Target, the Vibrio type III secretion system chaperone YscW: MKKPLWSGLIFLVALSGCSQSISNSDFSKKSQAQVYGWISIDDYFSPVATRVEVDMCQVINNQCLTSAAQEYKGIQLPIQYSFLISPLQAGDGSMKIRARLLDKGNVVAQSLVEYHFEPGEMRVDIVLSSVKN

Starting design, an antibody Fv: VH: EVQLQQSGAELVKPGASVKISCKASGYTFTSYHMNWVKQSRGKSLEWIGYIKTKDDSTNYNQRFKGKATLTVDKSSSTAYIQLNSLTSEDSAVYYCARLLVTEGIGLDYWGQGTSVTVSS VL: DIVMTQTTSSLSASLGDRVTISCRASQDINDRLNWYQQKPDGTVKLLLYYADNLQSGVPSRFSGSGSGTDYSLTISNLEPEDIATYYCQQYGNPPATFGGGTKLEIK

Here is the predicted structure of the unmutated complex.
């Protein structure tokens, strides 16, 4: 009935105690989070920037390690974004969302938002602030 | 509930200045930019500019530089527009409007408008 | 400045009708377009933002469409409170500019 997908990638937790037999597809659907929302700038107008980078990162020992990333090129804010995050990508569940607006390779606006992993849909709107010159 | 309450109508002579107030309530004043919009009688709306309520920085429509000065008083949650060297072309209704940035970009709440009449 | 053109300045329709108000930009504004309603008493309200997103508290009979330079506001099942002037507004390139307005009257 259930197809185990336990070889290494999903089994970051203890090997015994609970028998878990999860197919990769079923695991992805039932335990994933969809994080979505708007990315906008704290301004009426946005320059046509070369790209927007959005990173989901795990917080491990006060370090932010990117576990998923998206890039939007040739855009003007505001935009809509969406991530699909697995438990493996979330680590202990403490995450941050980092969004950056780049113009000619320079970060001109950014924001860092707290996110706590929870299966299901969660809307997180992100407002970027200009970086100081 | 968000409310923007503007000061009352002004009747002024050419060459004078006026200062219109816009008192905000029902939200954190320093979290949104305050815009001003002009509407001449029977005409469309013109964007004047905005002021960032947190740090007082401004962004003006070039057409209104020198005519309009935007300020805020954070302690009273009040935004102001001062219009200088008034002429009959400045007769209009002036609106304050709050800038929404979290679900796209738009002027989501507007004051009731302040009529300015410049007569010789 | 980007010129926003609403070619229909006045429109008369019956209750229950479906009306469409057009707005054209002088250049591509990439969906950076809002719709505002101004009631006869001067009250102004945001209806739609980012071309087709409905503002909170606005009835679902209002909808937006279009892209590039051509945009539309549609009101289905027209109601008496829809008597107003409707303005499009772009924010794709400063300064923000408004269309000339379309006055809607109900017979």
């Amino acid at each position: 009935m259930k197809k185990p997908l336990w070889s290494g990638l999903i089994f970051l937790v203890a090997l015994s105690g609970c028998s878990q037999s999860i197919s990769n597809s079923d695991f992805s659907k039932k335990s994933q989070a969809q994080v979505y929302g708007w990315i906008s700038i704290d301004d009426y107008f946005s320059p046509v920037a070369t790209r927007v980078e959005v990173d989901m990162c795990q917080v491990i020992n006060n370090q932010c390690l990117t576990s998923a990333a998206q890039e939007y090129k040739g855009i003007q804010l505001p935009i809509q974004y969406s991530f699909l995050i697995s438990p493996l990508q979330a680590g202990d569940g403490s995450m941050k969302i980092r969004a950056r607006l780049l113009d000619k390779g320079n970060v001109v606006a950014q924001s860092l938002v707290e996110y706590h992993f929870e299966p299901g849909e969660m809307r997180v709107d992100i407002v970027l602030s200009s970086v100081k010159n | 509930e968000v409310q923007l309450q503007q000061s009352g109508a002004e009747l002024v002579k050419p060459g004078a200045s006026v200062k219109i107030s816009c008192k905000a309530s029902g939200y954190t004043f320093t979290s949104y930019h305050m815009n001003w919009v002009k509407q001449s009688r029977g005409k469309s709306l013109e964007w004047i500019g905005y002021i960032k309520t947190k740090d007082d920085s401004t962004n003006y429509n070039q057409r209104f530089k020198g005519k309009a000065t935007l300020t805020v008083d954070k302690s009273s949650s009040t935004a102001y527009i001062q219009l200088n060297s008034l002429t009959s072309e400045d007769s209009a209704v002036y609106y304050c409007a709050r800038l929404l940035v979290t679900e796209g970009i738009g002027l989501d709440y507007w004051g009731q408008g302040t009529s300015v009449t410049v007569s010789s | 400045d980007i010129v926003m053109t609403q070619t229909t300045s006045s429109l008369s329709a019956s209750l229950g009708d479906r009306v469409t108000i057009s707005c054209r930009a002088s250049q591509d504004i990439n969906d950076r377009l809002n719709w505002y309603q101004q009631k006869p008493d001067g009250t102004v309200k945001l209806l739609l933002y980012y071309a087709d997103n409905l503002q909170s508290g606005v009835p679902s009979r209002f909808s937006g469409s279009g892209s590039g330079t051509d945009y539309s506001l549609t009101i289905s099942n027209l109601e008496p409170e829809d008597i107003a002037t409707y303005y499009c507004q772009q924010y794709g390139n400063p300064p923000a500019t408004f269309g000339g307005g379309t006055k809607l009257e109900i017979k």

The site centres on a target loop running from Asp42 to Ser46, with Trp38 and Ser40 on the preceding strand, Gln76 to Pro78 in another loop, and Arg123, Asp125 and Val127 along one side. Both antibody chains surround target Tyr44, while heavy-chain CDR-H3 reaches toward Ser40 and Val127.

All structures here, and all gains or losses in binding, come from computation rather than experiment. Numbering is sequential along each chain, not an antibody scheme. Each step mutates the best design so far, called the parent.

Step 1. How do light-chain Tyr50Glu and Tyr91Phe change affinity for the target?

Result: They are predicted to lower it. In the parent, light-chain Tyr50 (CDR-L2) rests against target Trp38 and Pro78 and hydrogen-bonds to the Pro78 backbone, while Tyr91 (CDR-L3) lies against target Tyr44. Glutamate puts a charge beside nonpolar rings, and phenylalanine removes a hydroxyl. The variant has no reliable pose, and either mutation could be responsible.

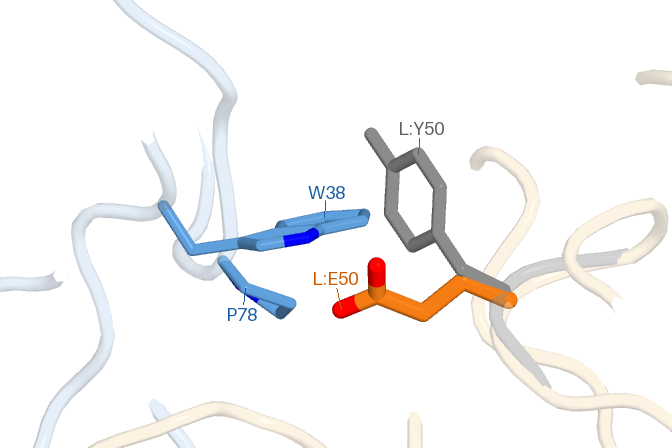
Light-chain Tyr50Glu, overlaid on the parent's pose, with the old side chain gray, the new one orange, and target Trp38 and Pro78 blue. These views use one predicted model apiece and draw its polar contacts as dashes; the text counts only contacts that most of the models share.

Step 2. Hypothetically, would heavy-chain Tyr50Phe and Leu99Ala make the antibody worse or better at binding?

Result: Much worse, by prediction. Heavy-chain Tyr50 (CDR-H2) hydrogen-bonds to target Asp43, and both it and Leu99 (CDR-H3) touch target Tyr44. Phenylalanine cannot make that side-chain bond, and alanine would leave a gap beside Tyr44. No dependable complex emerges, and the two effects cannot be separated.

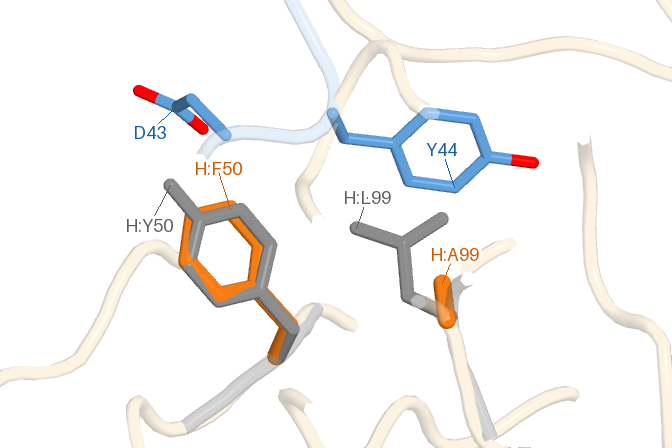
Heavy-chain Tyr50Phe and Leu99Ala, overlaid on the parent's pose, with target Asp43 and Tyr44.

Step 3. In the computational model, does light-chain Tyr91Arg tighten or loosen the complex?

Result: It loosens the modelled complex. The parent's ring packing against target Tyr44 is traded for a flexible, charged side chain. The new pose is uncertain, but a charge is plausibly a poor fit in this largely nonpolar pocket.

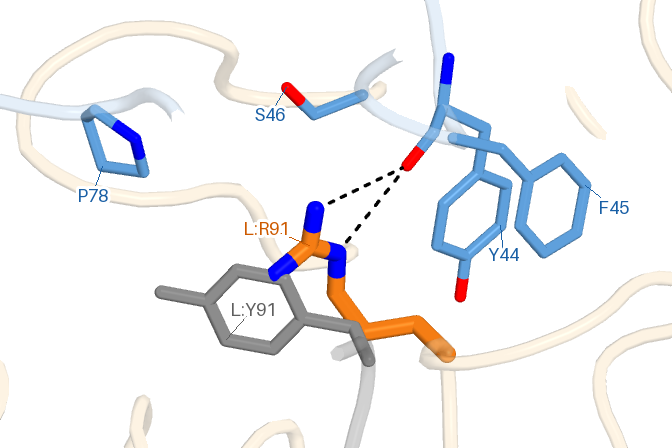
Light-chain Tyr91Arg with target Tyr44, Phe45, Ser46 and Pro78.

Step 4. Should I expect light-chain Pro95Met to leave binding intact, or change it?

Result: Expect a large change for the worse. Pro95 only grazes target Phe45, and the variant cannot be placed with confidence, so contacts do not explain the loss. Proline's rigid backbone may hold CDR-L3 in the shape that presents its neighbours to the target.

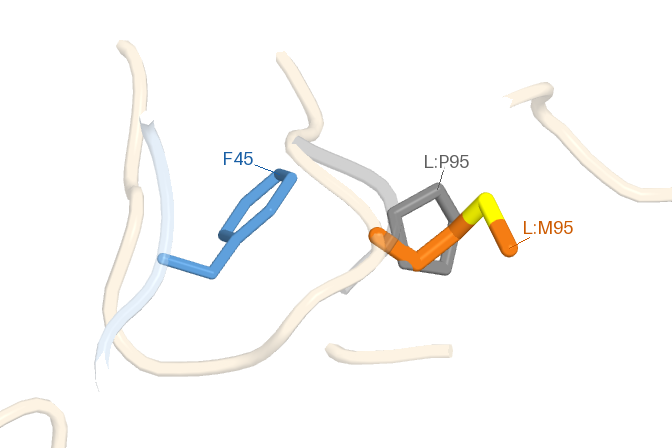
Light-chain Pro95Met, overlaid on the parent's pose, with target Phe45.

Step 5. How does heavy-chain Leu99Val change affinity?

Result: It probably lowers it, according to the prediction. Valine is still nonpolar, but it is shorter and branches nearer the backbone, so it may not reach target Tyr44 as leucine does. There is no trustworthy pose to confirm this.

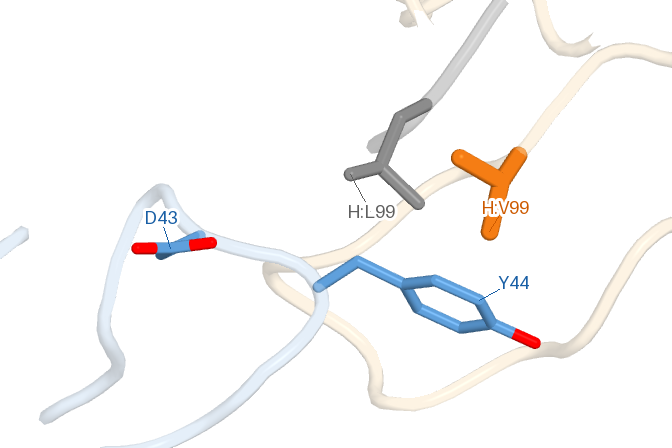
Heavy-chain Leu99Val with target Asp43 and Tyr44.

Step 6. Would heavy-chain Leu99Ala with light-chain Ala96His make a worse or a better binder?

Result: A much worse one is predicted, with no settled pose. Both parent residues touch target Tyr44, and Ala96 (CDR-L3) also meets target Phe45. The pair may hollow out one wall of the pocket while crowding another with a polar ring, though neither effect is isolated.

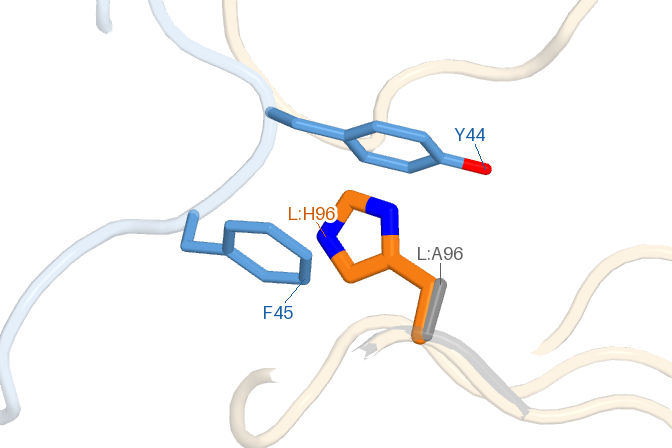
Light-chain Ala96His, overlaid on the parent's pose, with target Tyr44 and Phe45.

Step 7. In the model, do heavy-chain Thr102Phe and light-chain Tyr91Phe tighten or loosen the complex?

Result: They loosen the computed complex and leave its arrangement unclear. Thr102 (CDR-H3) sits against target Val127, where phenylalanine may be too bulky. Tyr91Phe keeps a ring for target Tyr44 but loses the hydroxyl. As in step 1 it has a partner mutation, so its own cost is unknown.

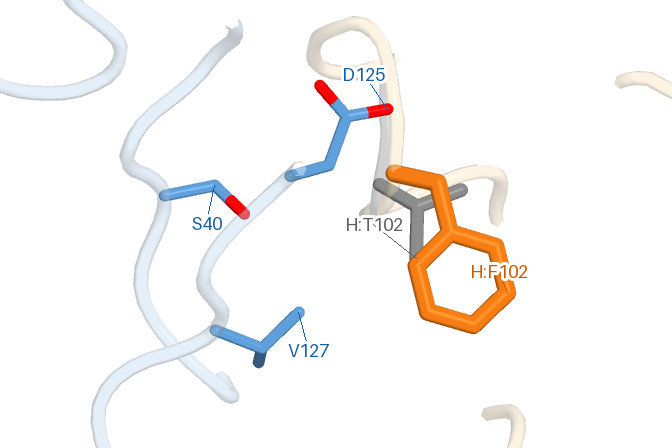
Heavy-chain Thr102Phe with target Ser40, Asp125 and Val127.

Step 8. Should I expect heavy-chain Leu99Trp to preserve binding, or alter it?

Result: Expect it to alter binding for the worse. No convincing pose is found, but tryptophan may overfill the space leucine occupies beside target Tyr44. Since the smaller valine also falls short, this position seems to select for size and shape as well as hydrophobicity.

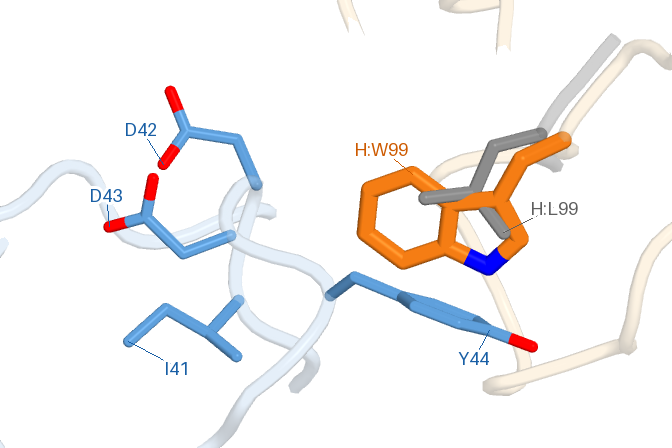
Heavy-chain Leu99Trp with target Ile41, Asp42, Asp43 and Tyr44.

Step 9. What do heavy-chain Glu103Tyr and light-chain Arg32Gln do to affinity?

Result: They are predicted to reduce it. Glu103 (CDR-H3) forms a salt bridge with target Arg123, though it also lies near the like-charged target Asp125. Arg32 (CDR-L1) hydrogen-bonds to the backbone of target Gln76, Leu77 and Pro78, a span that the shorter glutamine is unlikely to cover. The variant's pose is unreliable, and the loss cannot be assigned to one mutation.

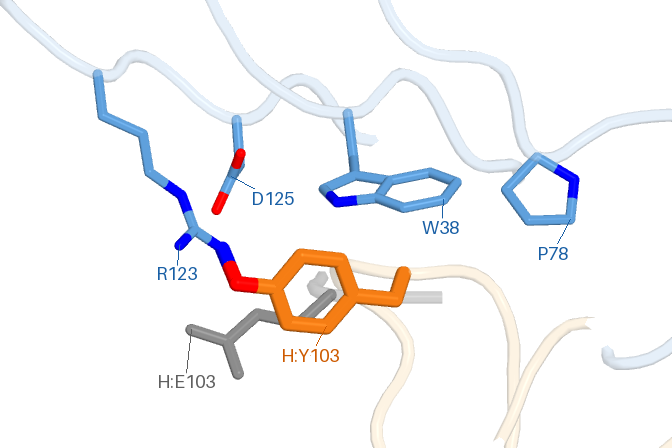
Heavy-chain Glu103Tyr with target Trp38, Pro78, Arg123 and Asp125.

Step 10. Hypothetically, would light-chain Gln89Lys and Tyr91Leu make binding worse or better?

Result: Worse, in the prediction. Gln89 (CDR-L3) hydrogen-bonds to target Tyr44 while Tyr91 lies against it. Lysine may bury a charge, and leucine lacks the flat aromatic face. Either could disturb the pocket, but no credible pose shows how.

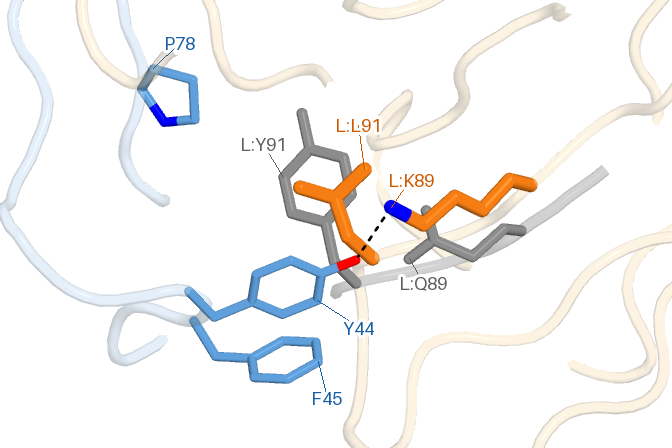
Light-chain Gln89Lys and Tyr91Leu with target Tyr44, Phe45 and Pro78.

Step 11. In the model, do heavy-chain Thr102Val and light-chain Pro94Lys tighten or loosen the complex?

Result: They tighten the modelled complex, and both are carried into the new parent. Thr102 packs against target Val127, whereas Val102 only brushes target Trp38, Ser40, Asp125 and Val127. Lys94 (CDR-L3) keeps the proline's contact with target Phe45, presumably through its hydrocarbon stem. The contacts offer no clear reason for the gain, and this step cannot divide the credit.

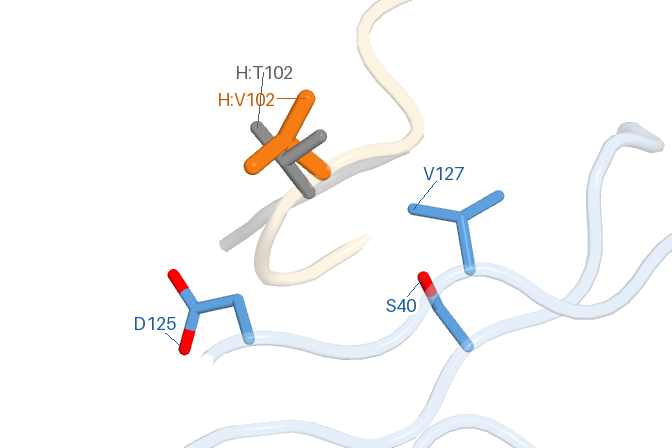
Heavy-chain Thr102Val with target Ser40, Asp125 and Val127.

Step 12. Should I expect heavy-chain Glu103Gly to leave binding intact, or change it?

Result: Expect a large change for the better, and this variant becomes the parent. Glu103's contact with target Trp38 and its salt bridge to target Arg123 disappear, but so does its closeness to target Asp125. The Gly103 backbone hydrogen-bonds to target Ser40. Heavy-chain Val101 gains packing on target Asp42 and Asp43, and Val102 on Trp38, while heavy-chain Ile105 leaves target Tyr44 and Pro78 and light-chain Asn53 leaves Trp38.

Relief of charge repulsion and glycine's flexibility plausibly let CDR-H3 settle against the strand. A salt bridge can be worth less than the fit it prevents.

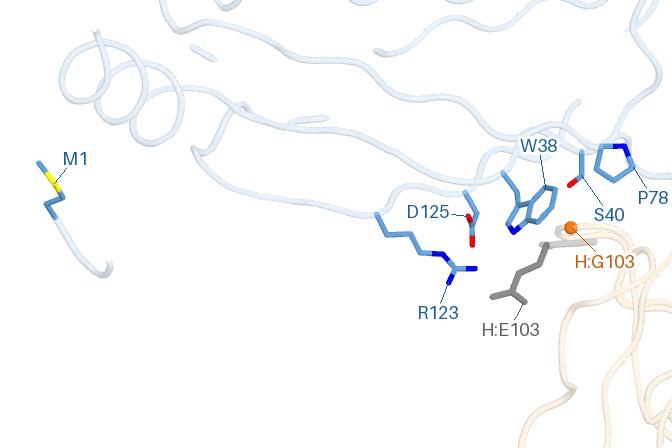
Heavy-chain Glu103Gly with target Met1, Trp38, Ser40, Pro78, Arg123 and Asp125.

Step 13. How does light-chain Arg32Lys change affinity?

Result: It is predicted to lower it sharply. Lysine keeps the charge and touches target Gln76 and Pro78, but hydrogen-bonds only to the Gln76 backbone, dropping arginine's bonds to Leu77 and Pro78. Heavy-chain Trp47 also loses target Tyr44, and heavy-chain Val101 loses target Asp42 and Asp43. Arginine's broad guanidinium group, able to engage several carbonyls at once, seems to matter beyond its charge.

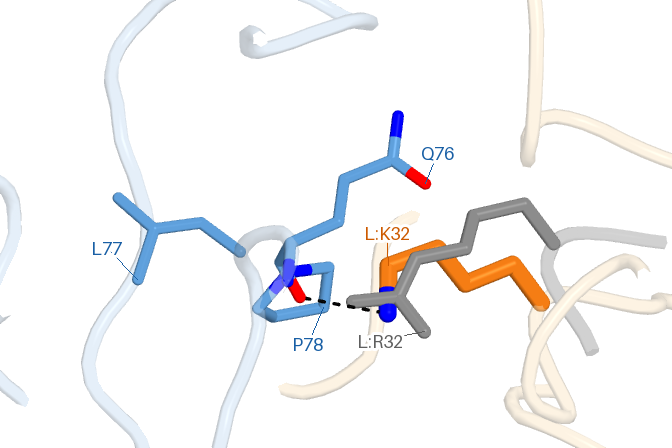
Light-chain Arg32Lys with target Gln76, Leu77 and Pro78.

Step 14. Would heavy-chain Val102Thr make the antibody a worse or a better binder?

Result: A worse one, as computed. Threonine still touches target Asp125 but loses valine's packing on target Trp38. Heavy-chain Gly103 loses its bond to target Ser40, light-chain Tyr50 its bond to target Pro78, and heavy-chain Val101 its contact with target Asp43. Renewed contacts with target Tyr44, from heavy-chain Ile105 and light-chain Ala96, evidently do not compensate. This reversal isolates valine's benefit in the current parent, probably because a methyl suits the tryptophan ring better than a hydroxyl does.

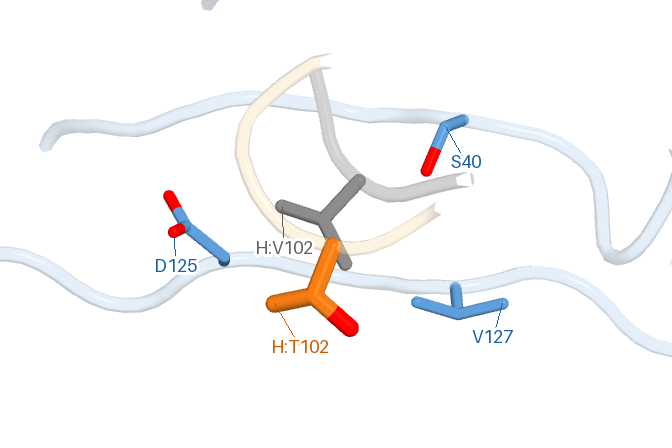
Heavy-chain Val102Thr, with the parent overlaid on the variant's pose, beside target Ser40, Asp125 and Val127.

Step 15. In the computational model, does light-chain Tyr91Asp tighten or loosen the complex?

Result: It greatly loosens the modelled complex, leaving no reliable pose. Aspartate removes the ring beside target Tyr44 and brings a negative charge toward an already acidic loop. Since arginine also does poorly here, the lost aromatic packing is a likely common cause.

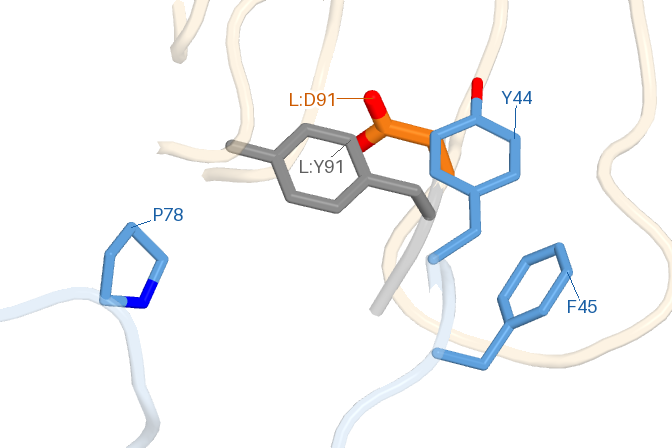
Light-chain Tyr91Asp with target Tyr44, Phe45 and Pro78.

Step 16. Should I expect heavy-chain Val101Ile and Val102Thr to preserve binding, or change it?

Result: Expect a change for the worse. Ile101 keeps the backbone bond to target Ser40 and the contact with Asp42, but loses Asp43 and Val127. Position 102 shifts from target Trp38 and Asp125 to Val127. Heavy-chain Gly103 now bonds to Asp125 instead of Ser40, and light-chain Tyr50 loses its bond to target Pro78, although heavy-chain Asn35 and Ile105 gain contact with target Tyr44. Val102Thr is unfavorable alone, so isoleucine's own effect remains unclear.

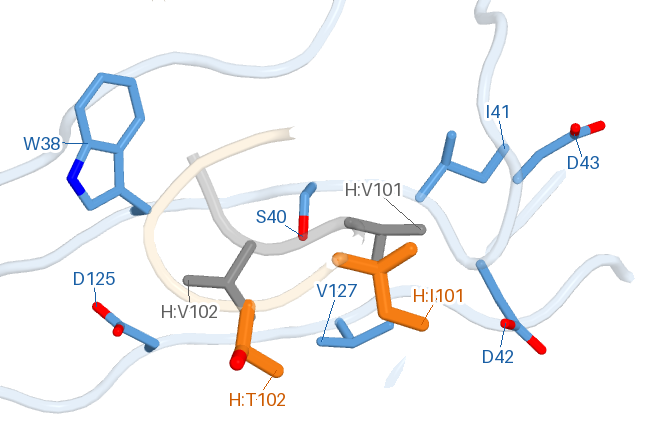
Heavy-chain Val101Ile and Val102Thr with target Trp38, Ser40, Ile41, Asp42, Asp43, Asp125 and Val127.

The best design overall comes from step 12 and carries heavy-chain Thr102Val and Glu103Gly with light-chain Pro94Lys. It is predicted to bind far better than the start, with a confidently modelled interface.

Final design: VH: EVQLQQSGAELVKPGASVKISCKASGYTFTSYHMNWVKQSRGKSLEWIGYIKTKDDSTNYNQRFKGKATLTVDKSSSTAYIQLNSLTSEDSAVYYCARLLVVGGIGLDYWGQGTSVTVSS VL: DIVMTQTTSSLSASLGDRVTISCRASQDINDRLNWYQQKPDGTVKLLLYYADNLQSGVPSRFSGSGSGTDYSLTISNLEPEDIATYYCQQYGNKPATFGGGTKLEIK

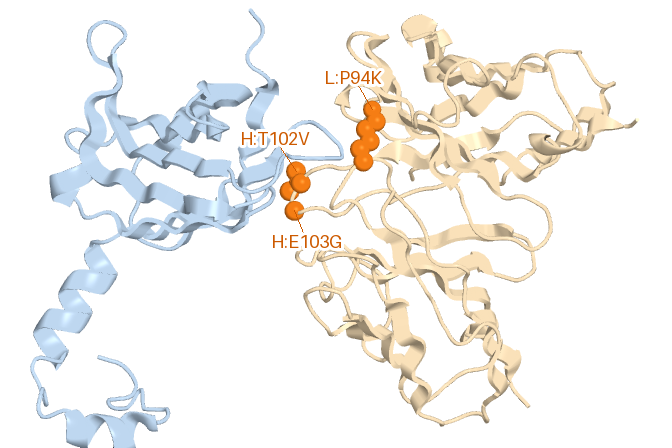
The whole final complex, with the target pale blue, the antibody pale orange, and side chains that differ from the start as orange spheres.

The predictions favor a snug pocket for target Tyr44, with leucine at heavy-chain 99 and tyrosine at light-chain 91, supported by heavy-chain Trp47 and Tyr50 and a hydrogen bond from light-chain Gln89. Heavy-chain His33, Tyr50 and Lys52 supply hydrogen bonds to the acidic Asp42 and Asp43 stretch. The target's Gln76 to Pro78 backbone is best met by arginine at light-chain 32, with light-chain Tyr50 bridging Pro78 and Trp38.

Along the Trp38 and Ser40 strand, the predictions favor a compact CDR-H3, with backbone hydrogen bonds from Val101 and Gly103 and a small nonpolar valine at 102. They argue against glutamate at heavy-chain 103 near target Asp125, a charge at light-chain 91, resizing heavy-chain Leu99, and substituting lysine for light-chain Arg32. They also favor keeping light-chain Pro95, however little of the target it touches.